A tyrosine flanked by acidic residues marks one face of the ShKT domain-containing protein from Nippostrongylus brasiliensis. Its ring offers a binder a surface to pack against, while the nearby carboxylates offer partners for positive charge. Here a 68-residue helical minibinder was modelled against that face. All structures and binding effects below were computed rather than measured, and they may be mistaken.

Target sequence: MQFFVLAAFVFAYASAYPNNCYDTVGTTQCSLHKAKGHCQTEVDQMQRMCPWTCGYCDRTCGDELPTSQCQNVRKNNICGKPTEINYYKKYCAMSCFWCEYKKRCYDRLEAVPNLCANYKAQGECKKDPSYMLEVCAKTCGFC

Starting binder sequence: GLAEALAGKSTDEIRRSYRQFRDTLDELREEYGPDKAADPDALYDFAGEKGASEDQRRIHYEFLRSMQ

Here is the predicted structure of the unmutated complex.
């Protein structure tokens, strides 16, 4: 079920990361990269290859079902079955490699100078909190 | 980039442009799937198919690119 992540990378947006936060090159290689300090010096590469080992994943992610049960789900290739995928994203997220990256606390529109500050000065953090949570979360103090 | 595409627009105009971008992106995802919806070039082309102006298409492109 993970194969559509590869298709997303084919079309020239190399900075796009996979939707799922897991070590795509395996724990052994990722441990070597971490020991060499690459989690600090090669962040972009490590976000694609070794995000779990480097600590870039949501640390609350885990299996809600017993680990042995979730590992059998992965071994039997059930994690991504269309009718069951949402269940295993909830209950076997770690074993099925469905963990997400840590959400960063920042303003998504930070590239536009002063925009979030201007919205806040206009009271938009209270007037339109759903929009502001999406685009100016740090400025509004939502995180 | 995004700042240049939005240069001179008011905060209200930027919010409307962002909402239009989100709506267009959701339509692209619904019609062509999540892989296409992650591709700024696909969004640019799709917005054009929906009748968006060149300025709107560029703004959509820059919003999506800035969020990746």
């Amino acid at each position: 079920m993970q194969f559509f992540v590869l298709a997303a990378f084919v079309f020239a947006y190399a900075s796009a990361y996979p939707n799922n936060c897991y070590d795509t090159v395996g724990t052994t290689q990722c441990s070597l990269h971490k020991a060499k300090g690459h989690c600090q010096t090669e962040v972009d590469q490590m976000q694609r290859m070794c995000p779990w080992t480097c600590g870039y994943c949501d640390r609350t992610c885990g299996d809600e079902l017993p680990t042995s049960q979730c590992q059998n789900v992965r071994k039997n290739n059930i994690c991504g079955k269309p009718t069951e995928i949402n269940y295993y994203k909830k209950y076997c997220a770690m074993s099925c490699f469905w963990c997400e990256y840590k959400k960063r606390c920042y303003d998504r529109l930070e590239a536009v100078p002063n925009l979030c500050a201007n919205y806040k000065a206009q009271g938009e953090c209270k007037k339109d909190p759903s929009y502001m949570l999406e685009v100016c979360a740090k400025t509004c103090g939502f995180c | 980039g995004l700042a240049e595409a939005l240069a001179g627009k008011s905060t209200d105009e930027i919010r409307r442009s962002y909402r239009q971008f989100r709506d267009t992106l959701d339509e692209l995802r619904e019609e062509y799937g999540p892989d296409k919806a992650a591709d700024p070039d696909a969004l640019y082309d799709f917005a054009g198919e929906k009748g968006a102006s060149e300025d709107q298409r560029r703004i959509h492109y820059e919003f999506l690119r800035s969020m990746q």

That tyrosine, the target's Y131, was contacted by R15 and Y18 from the binder's second helix. Binder R15 also formed salt bridges with target E124 and D128, R19 with D128, and R22 with E134, while Y18 hydrogen-bonded to E134. Binder L2, T11, I14 and F63 lay against target V112, Y119, L115 and L109, respectively. In each round, a script made replacements in the incumbent, the best design so far.

The first round introduced Y44R+Q56E+H60Y, and predicted affinity increased greatly. These positions, in the binder's fourth and fifth helices, had no persistent target contact before or after. The pose shifted, however: binder Y18 gained a hydrogen bond to target R108, and binder R22 settled against target Y22, also approaching the like-charged R108. The effect was probably indirect and could not be assigned to one replacement. This variant became the incumbent.

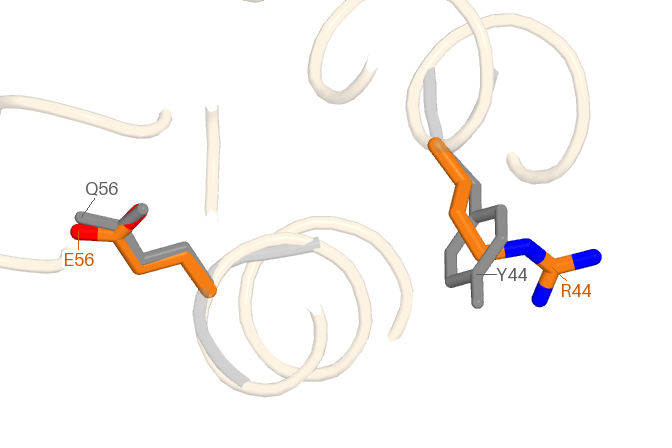
Y44R and Q56E, with old side chains gray and new ones orange; target residues, blue in the close-ups, are too distant to appear here. Each close-up shows one of several predicted models, with close polar atoms joined by dashes; the text follows the consensus of the predictions, so the two can differ.

R22K+R29K+P34M was predicted to destabilize the complex severely. Lysine 22 kept the salt bridge to target E134 but lost arginine's contacts with target N19 and Y22. Binder K29 traded packing on target Y17 for a salt bridge to E42, and M34 reached target H38 and E42. In the shifted pose, binder Y18 lost its bond to R108. The new contacts evidently did not compensate, and the incumbent stayed.

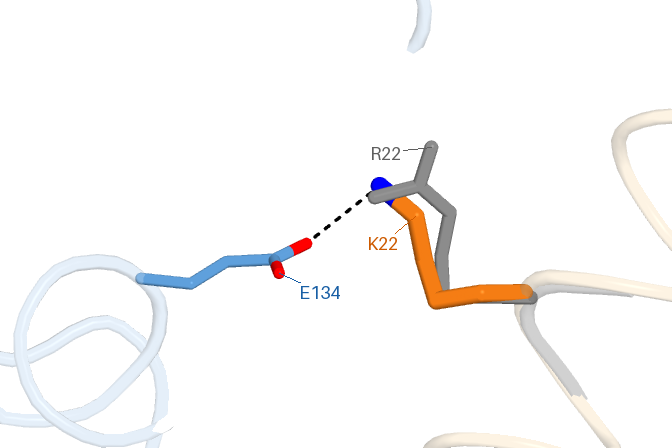
R22K with target E134.

Next came R19E+D26P+Q68L, which was computed to be highly unfavorable. Glutamate 19 turned a salt bridge with target D128 into a close approach of two negative charges. Proline, which lacks a backbone amide hydrogen, may have disturbed the second helix, and leucine at the binder's end lost glutamine's contacts with target T24 and V25. Any of these could have contributed to the shifted pose, and none was kept.

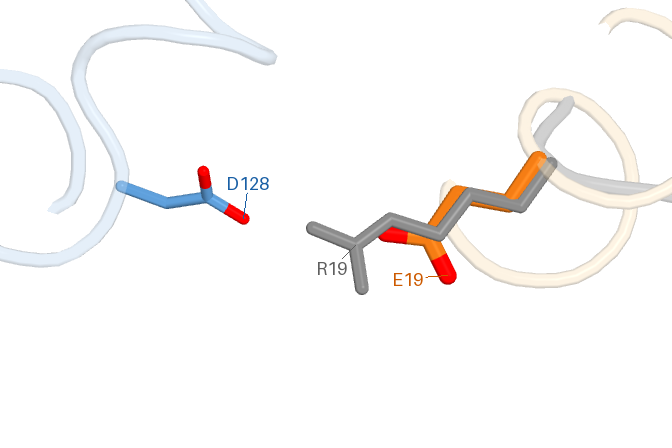
R19E with target D128.

With D55E alone, predicted affinity increased. The replacement lengthened an acidic side chain in the fifth helix, and neither version made lasting contact with the target. Elsewhere, binder M67 stopped packing against target Y22. The contacts did not explain the gain, although glutamate generally suits helices better than aspartate. D55E was carried forward.

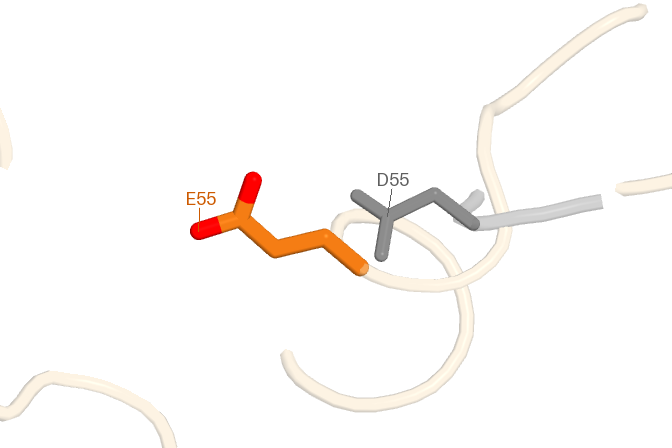
D55E, with no target residue near enough to draw.

Y32H+K36E+D41N lowered predicted affinity. All three binder positions stayed clear of the target, and binder Y18 even gained packing against target R108. The interface thus offered no explanation, and the incumbent was retained.

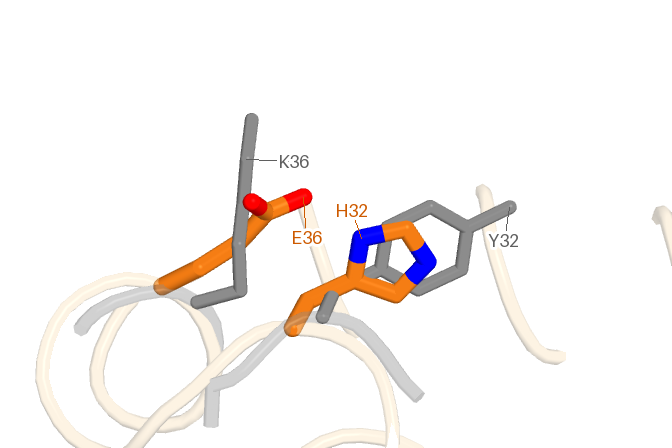
Y32H and K36E, with no target residue within drawing range.

The pair R19K+P34L was predicted to be very damaging. Lysine 19 preserved the salt bridge to target D128 and added packing on Y131, while position 34 had no stable contact with either side chain. Yet the pose moved. Positive charge alone may not substitute for arginine's broad guanidinium group, or removing the third helix's proline may have altered the binder's shape. Both replacements were dropped.

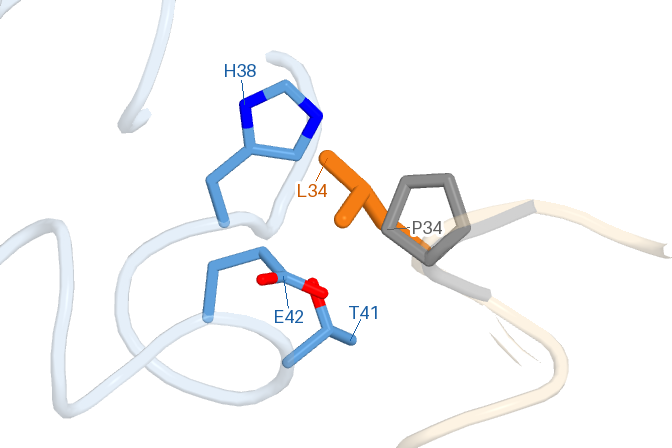
P34L with target H38, T41 and E42.

For R19N+D35M, predicted affinity fell sharply. Short, neutral asparagine lost the salt bridge to target D128 and only grazed Y131, while methionine 35 lost aspartate's marginal contact with target V25. The binder adopted a different pose and was set aside. Arginine 19 again appeared useful, though it was never replaced alone.

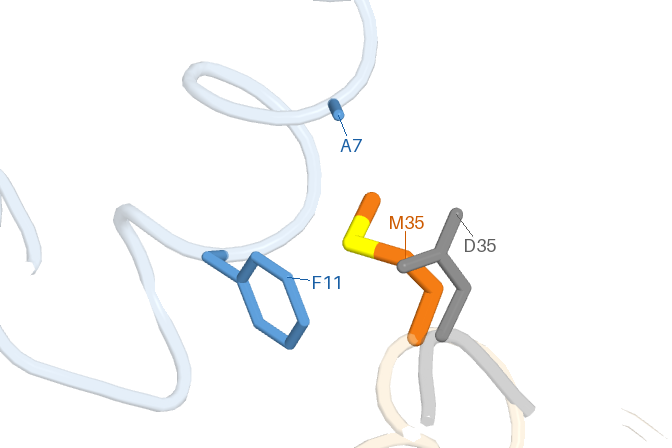
D35M with target A7 and F11.

Y18K+M67I was computed to be strongly unfavorable, and no reliable pose emerged. In the incumbent, binder Y18 had covered target Y131, E134 and V135 and hydrogen-bonded to E134, while M67 had rested on target R108. Lysine could in principle pair with E134, but it has no flat ring for packing, a plausible cause of the loss. The incumbent stood.

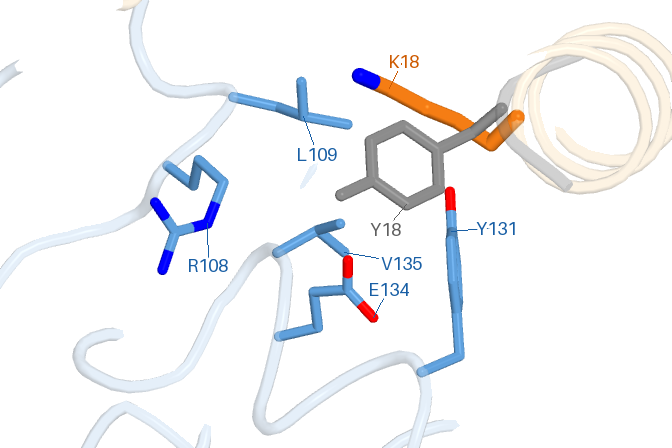
Y18K laid onto the earlier pose, with target R108, L109, Y131, E134 and V135.

R22E+D35A brought a large decrease in predicted affinity. Binder R22 had by now been hydrogen-bonding to target N77 and pairing with E134, despite lying near the positive R74. Glutamate put a negative charge beside E134 and, in a shifted pose, formed salt bridges with target R59 and K102 instead. Alanine 35 only brushed target E64. The charge reversal may have drawn the binder out of place, and the pair was discarded.

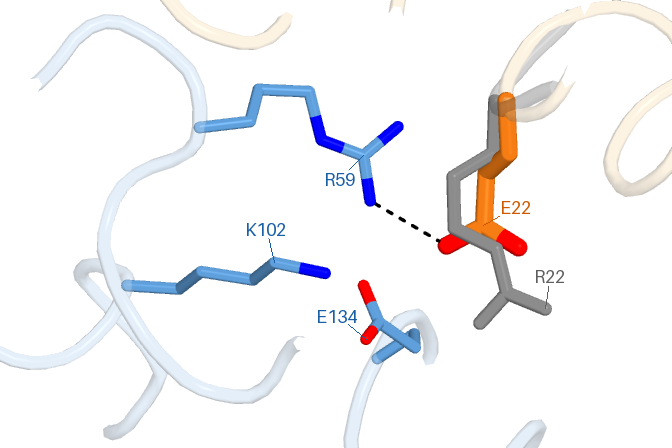
R22E with target R59, K102 and E134.

The combination R22M+M67F was predicted to destabilize the complex greatly. Phenylalanine 67 extended its packing from target R108 to L109, but uncharged methionine 22 made no sustained contact, and the pose shifted. The extra packing apparently could not offset the lost polar bonds to target N77 and E134. The incumbent was unchanged.

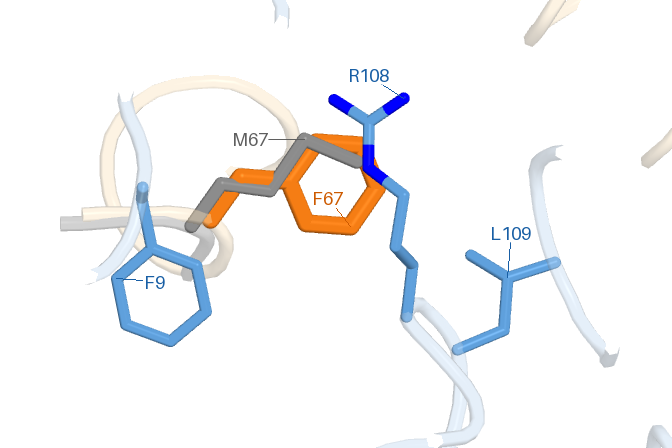
M67F with target F9, R108 and L109.

L2I+Y18F was predicted to be highly damaging. Isoleucine 2 still touched target V112, and phenylalanine 18 still covered target Y131, E134 and V135. The pose shifted, and the hydrogen bond to E134 disappeared with tyrosine's hydroxyl. This suggested that a ring alone was insufficient, although L2I could have contributed. Neither was adopted.

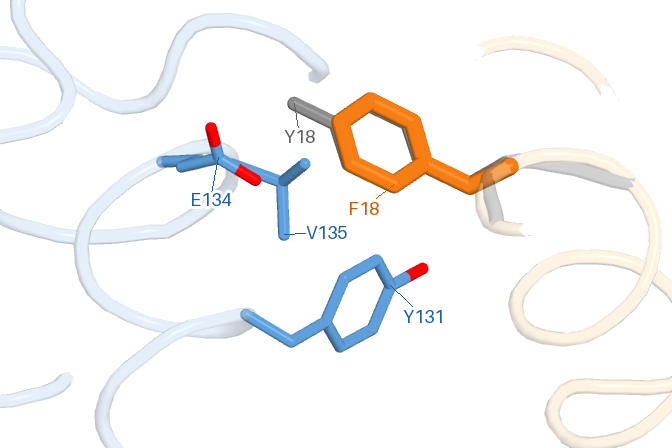
Y18F with target Y131, E134 and V135.

Under T11D+D26R+R29Y, predicted affinity dropped steeply, and the binder could not be placed with confidence. Binder T11 had packed against and hydrogen-bonded to target Y119 and Q122, a snug setting that may not suit a charge. Binder D26 had formed a salt bridge with target R74 and packed on K75, so arginine there would face two positive residues. Binder R29 had only skimmed the target. The set was rejected.

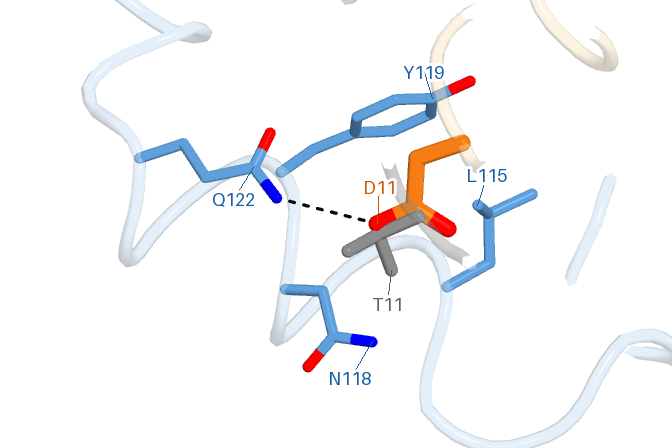
T11D with target L115, N118, Y119 and Q122.

K36E+F63M was computed to be favorable. Position 36 remained out of contact, and methionine 63 gave up phenylalanine's packing on target L109 as the pose shifted. That aromatic contact was therefore dispensable here, but the contacts did not account for the gain. K36E had also appeared in an unfavorable combination, a reminder that a group's outcome does not describe each member. Both replacements entered the incumbent.

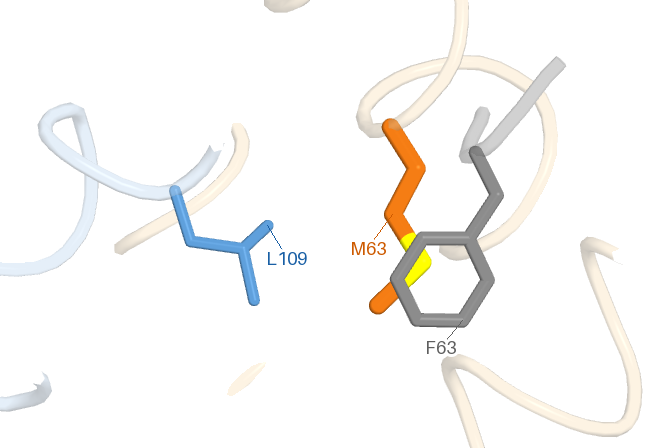
F63M with target L109.

A38N, made singly, was predicted to destabilize the complex substantially. Neither residue at this third-helix position held a target contact, yet the pose shifted and two salt bridges vanished: binder R22 to target E134, and binder D26 to target R74. Asparagine, a poorer helix former than alanine, may have distorted the scaffold supporting them. Alanine was retained.

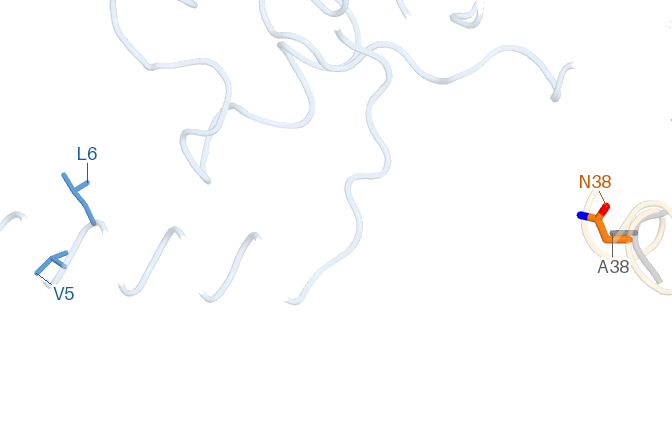
A38N with target V5 and L6.

With I14L+D26N+Q68L, predicted affinity decreased greatly, leaving no dependable pose. Binder I14 had packed against target L115, and leucine's different branching may have fitted less well. Asparagine 26 removed the charge that had paired with target R74, whereas Q68 had no regular contact to lose. The incumbent remained.

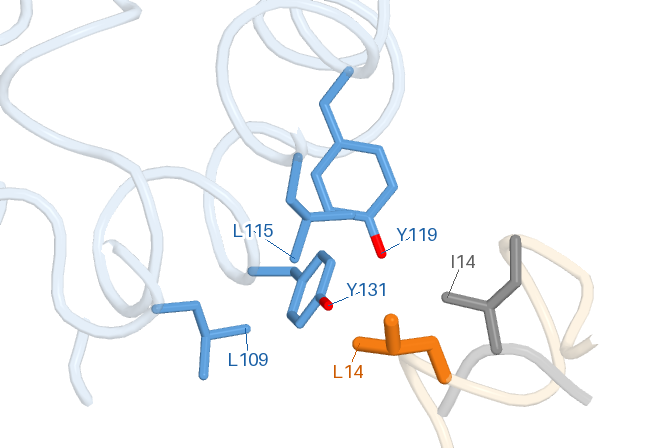
I14L with target L109, L115, Y119 and Y131.

I14N+Y18W was computed to be unfavorable. Asparagine 14 exchanged packing on target L115 for a hydrogen bond to Y119. Tryptophan 18 kept the bond to target E134 and spread onto Y17, R108 and L109, but lost the hydrogen bond to R108. As the pose shifted, binder T11 lost its backbone bond to target Y119 and its packing on Q122. The broader ring contact may have come at the expense of neighboring fit, and the pair was not kept.

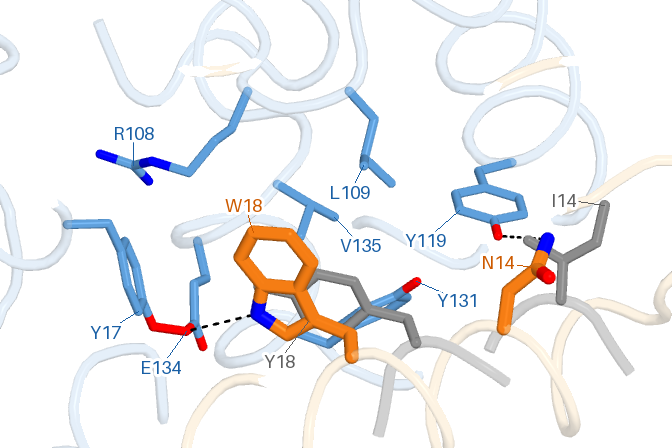
Y18W and I14N with target residues including R108, Y119, Y131 and E134.

The best design overall carried K36E+Y44R+D55E+Q56E+H60Y+F63M. Its modelled interface was confident, and its predicted affinity was far above that of the start, although none of the six new residues steadily touched the target.

Final binder sequence: GLAEALAGKSTDEIRRSYRQFRDTLDELREEYGPDEAADPDALRDFAGEKGASEEERRIYYEMLRSMQ

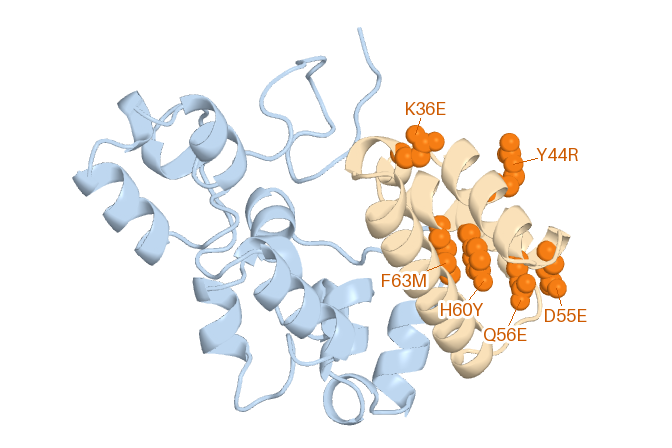
The final complex, with the target pale blue, the binder pale orange and side chains that differ from the start as orange spheres.

For this target, the predictions favor a binder whose second helix carries the interface. They favor threonine 11 against target Y119 and Q122, isoleucine 14 against L115, and tyrosine 18, whose ring covers Y131 and V135 while it hydrogen-bonds to E134 and R108. Arginines at binder positions 15, 19 and 22 match the target's acidic E124, D128 and E134, and aspartate 26 matches its R74. Binder L2 and M67 add packing on target A111 and V112 and on R108 and L109, respectively.

The predictions disfavor reversing or removing those charges, and even similar-looking substitutes on this helix belonged to poorer designs. Because those replacements came in groups, their individual costs remain uncertain, and binder R15 was never varied. The computed gains came from changes outside the main contact helix, but such positions need care too, as asparagine 38 showed. What the models favor is a scaffold that keeps the existing ring packing and salt bridges in place.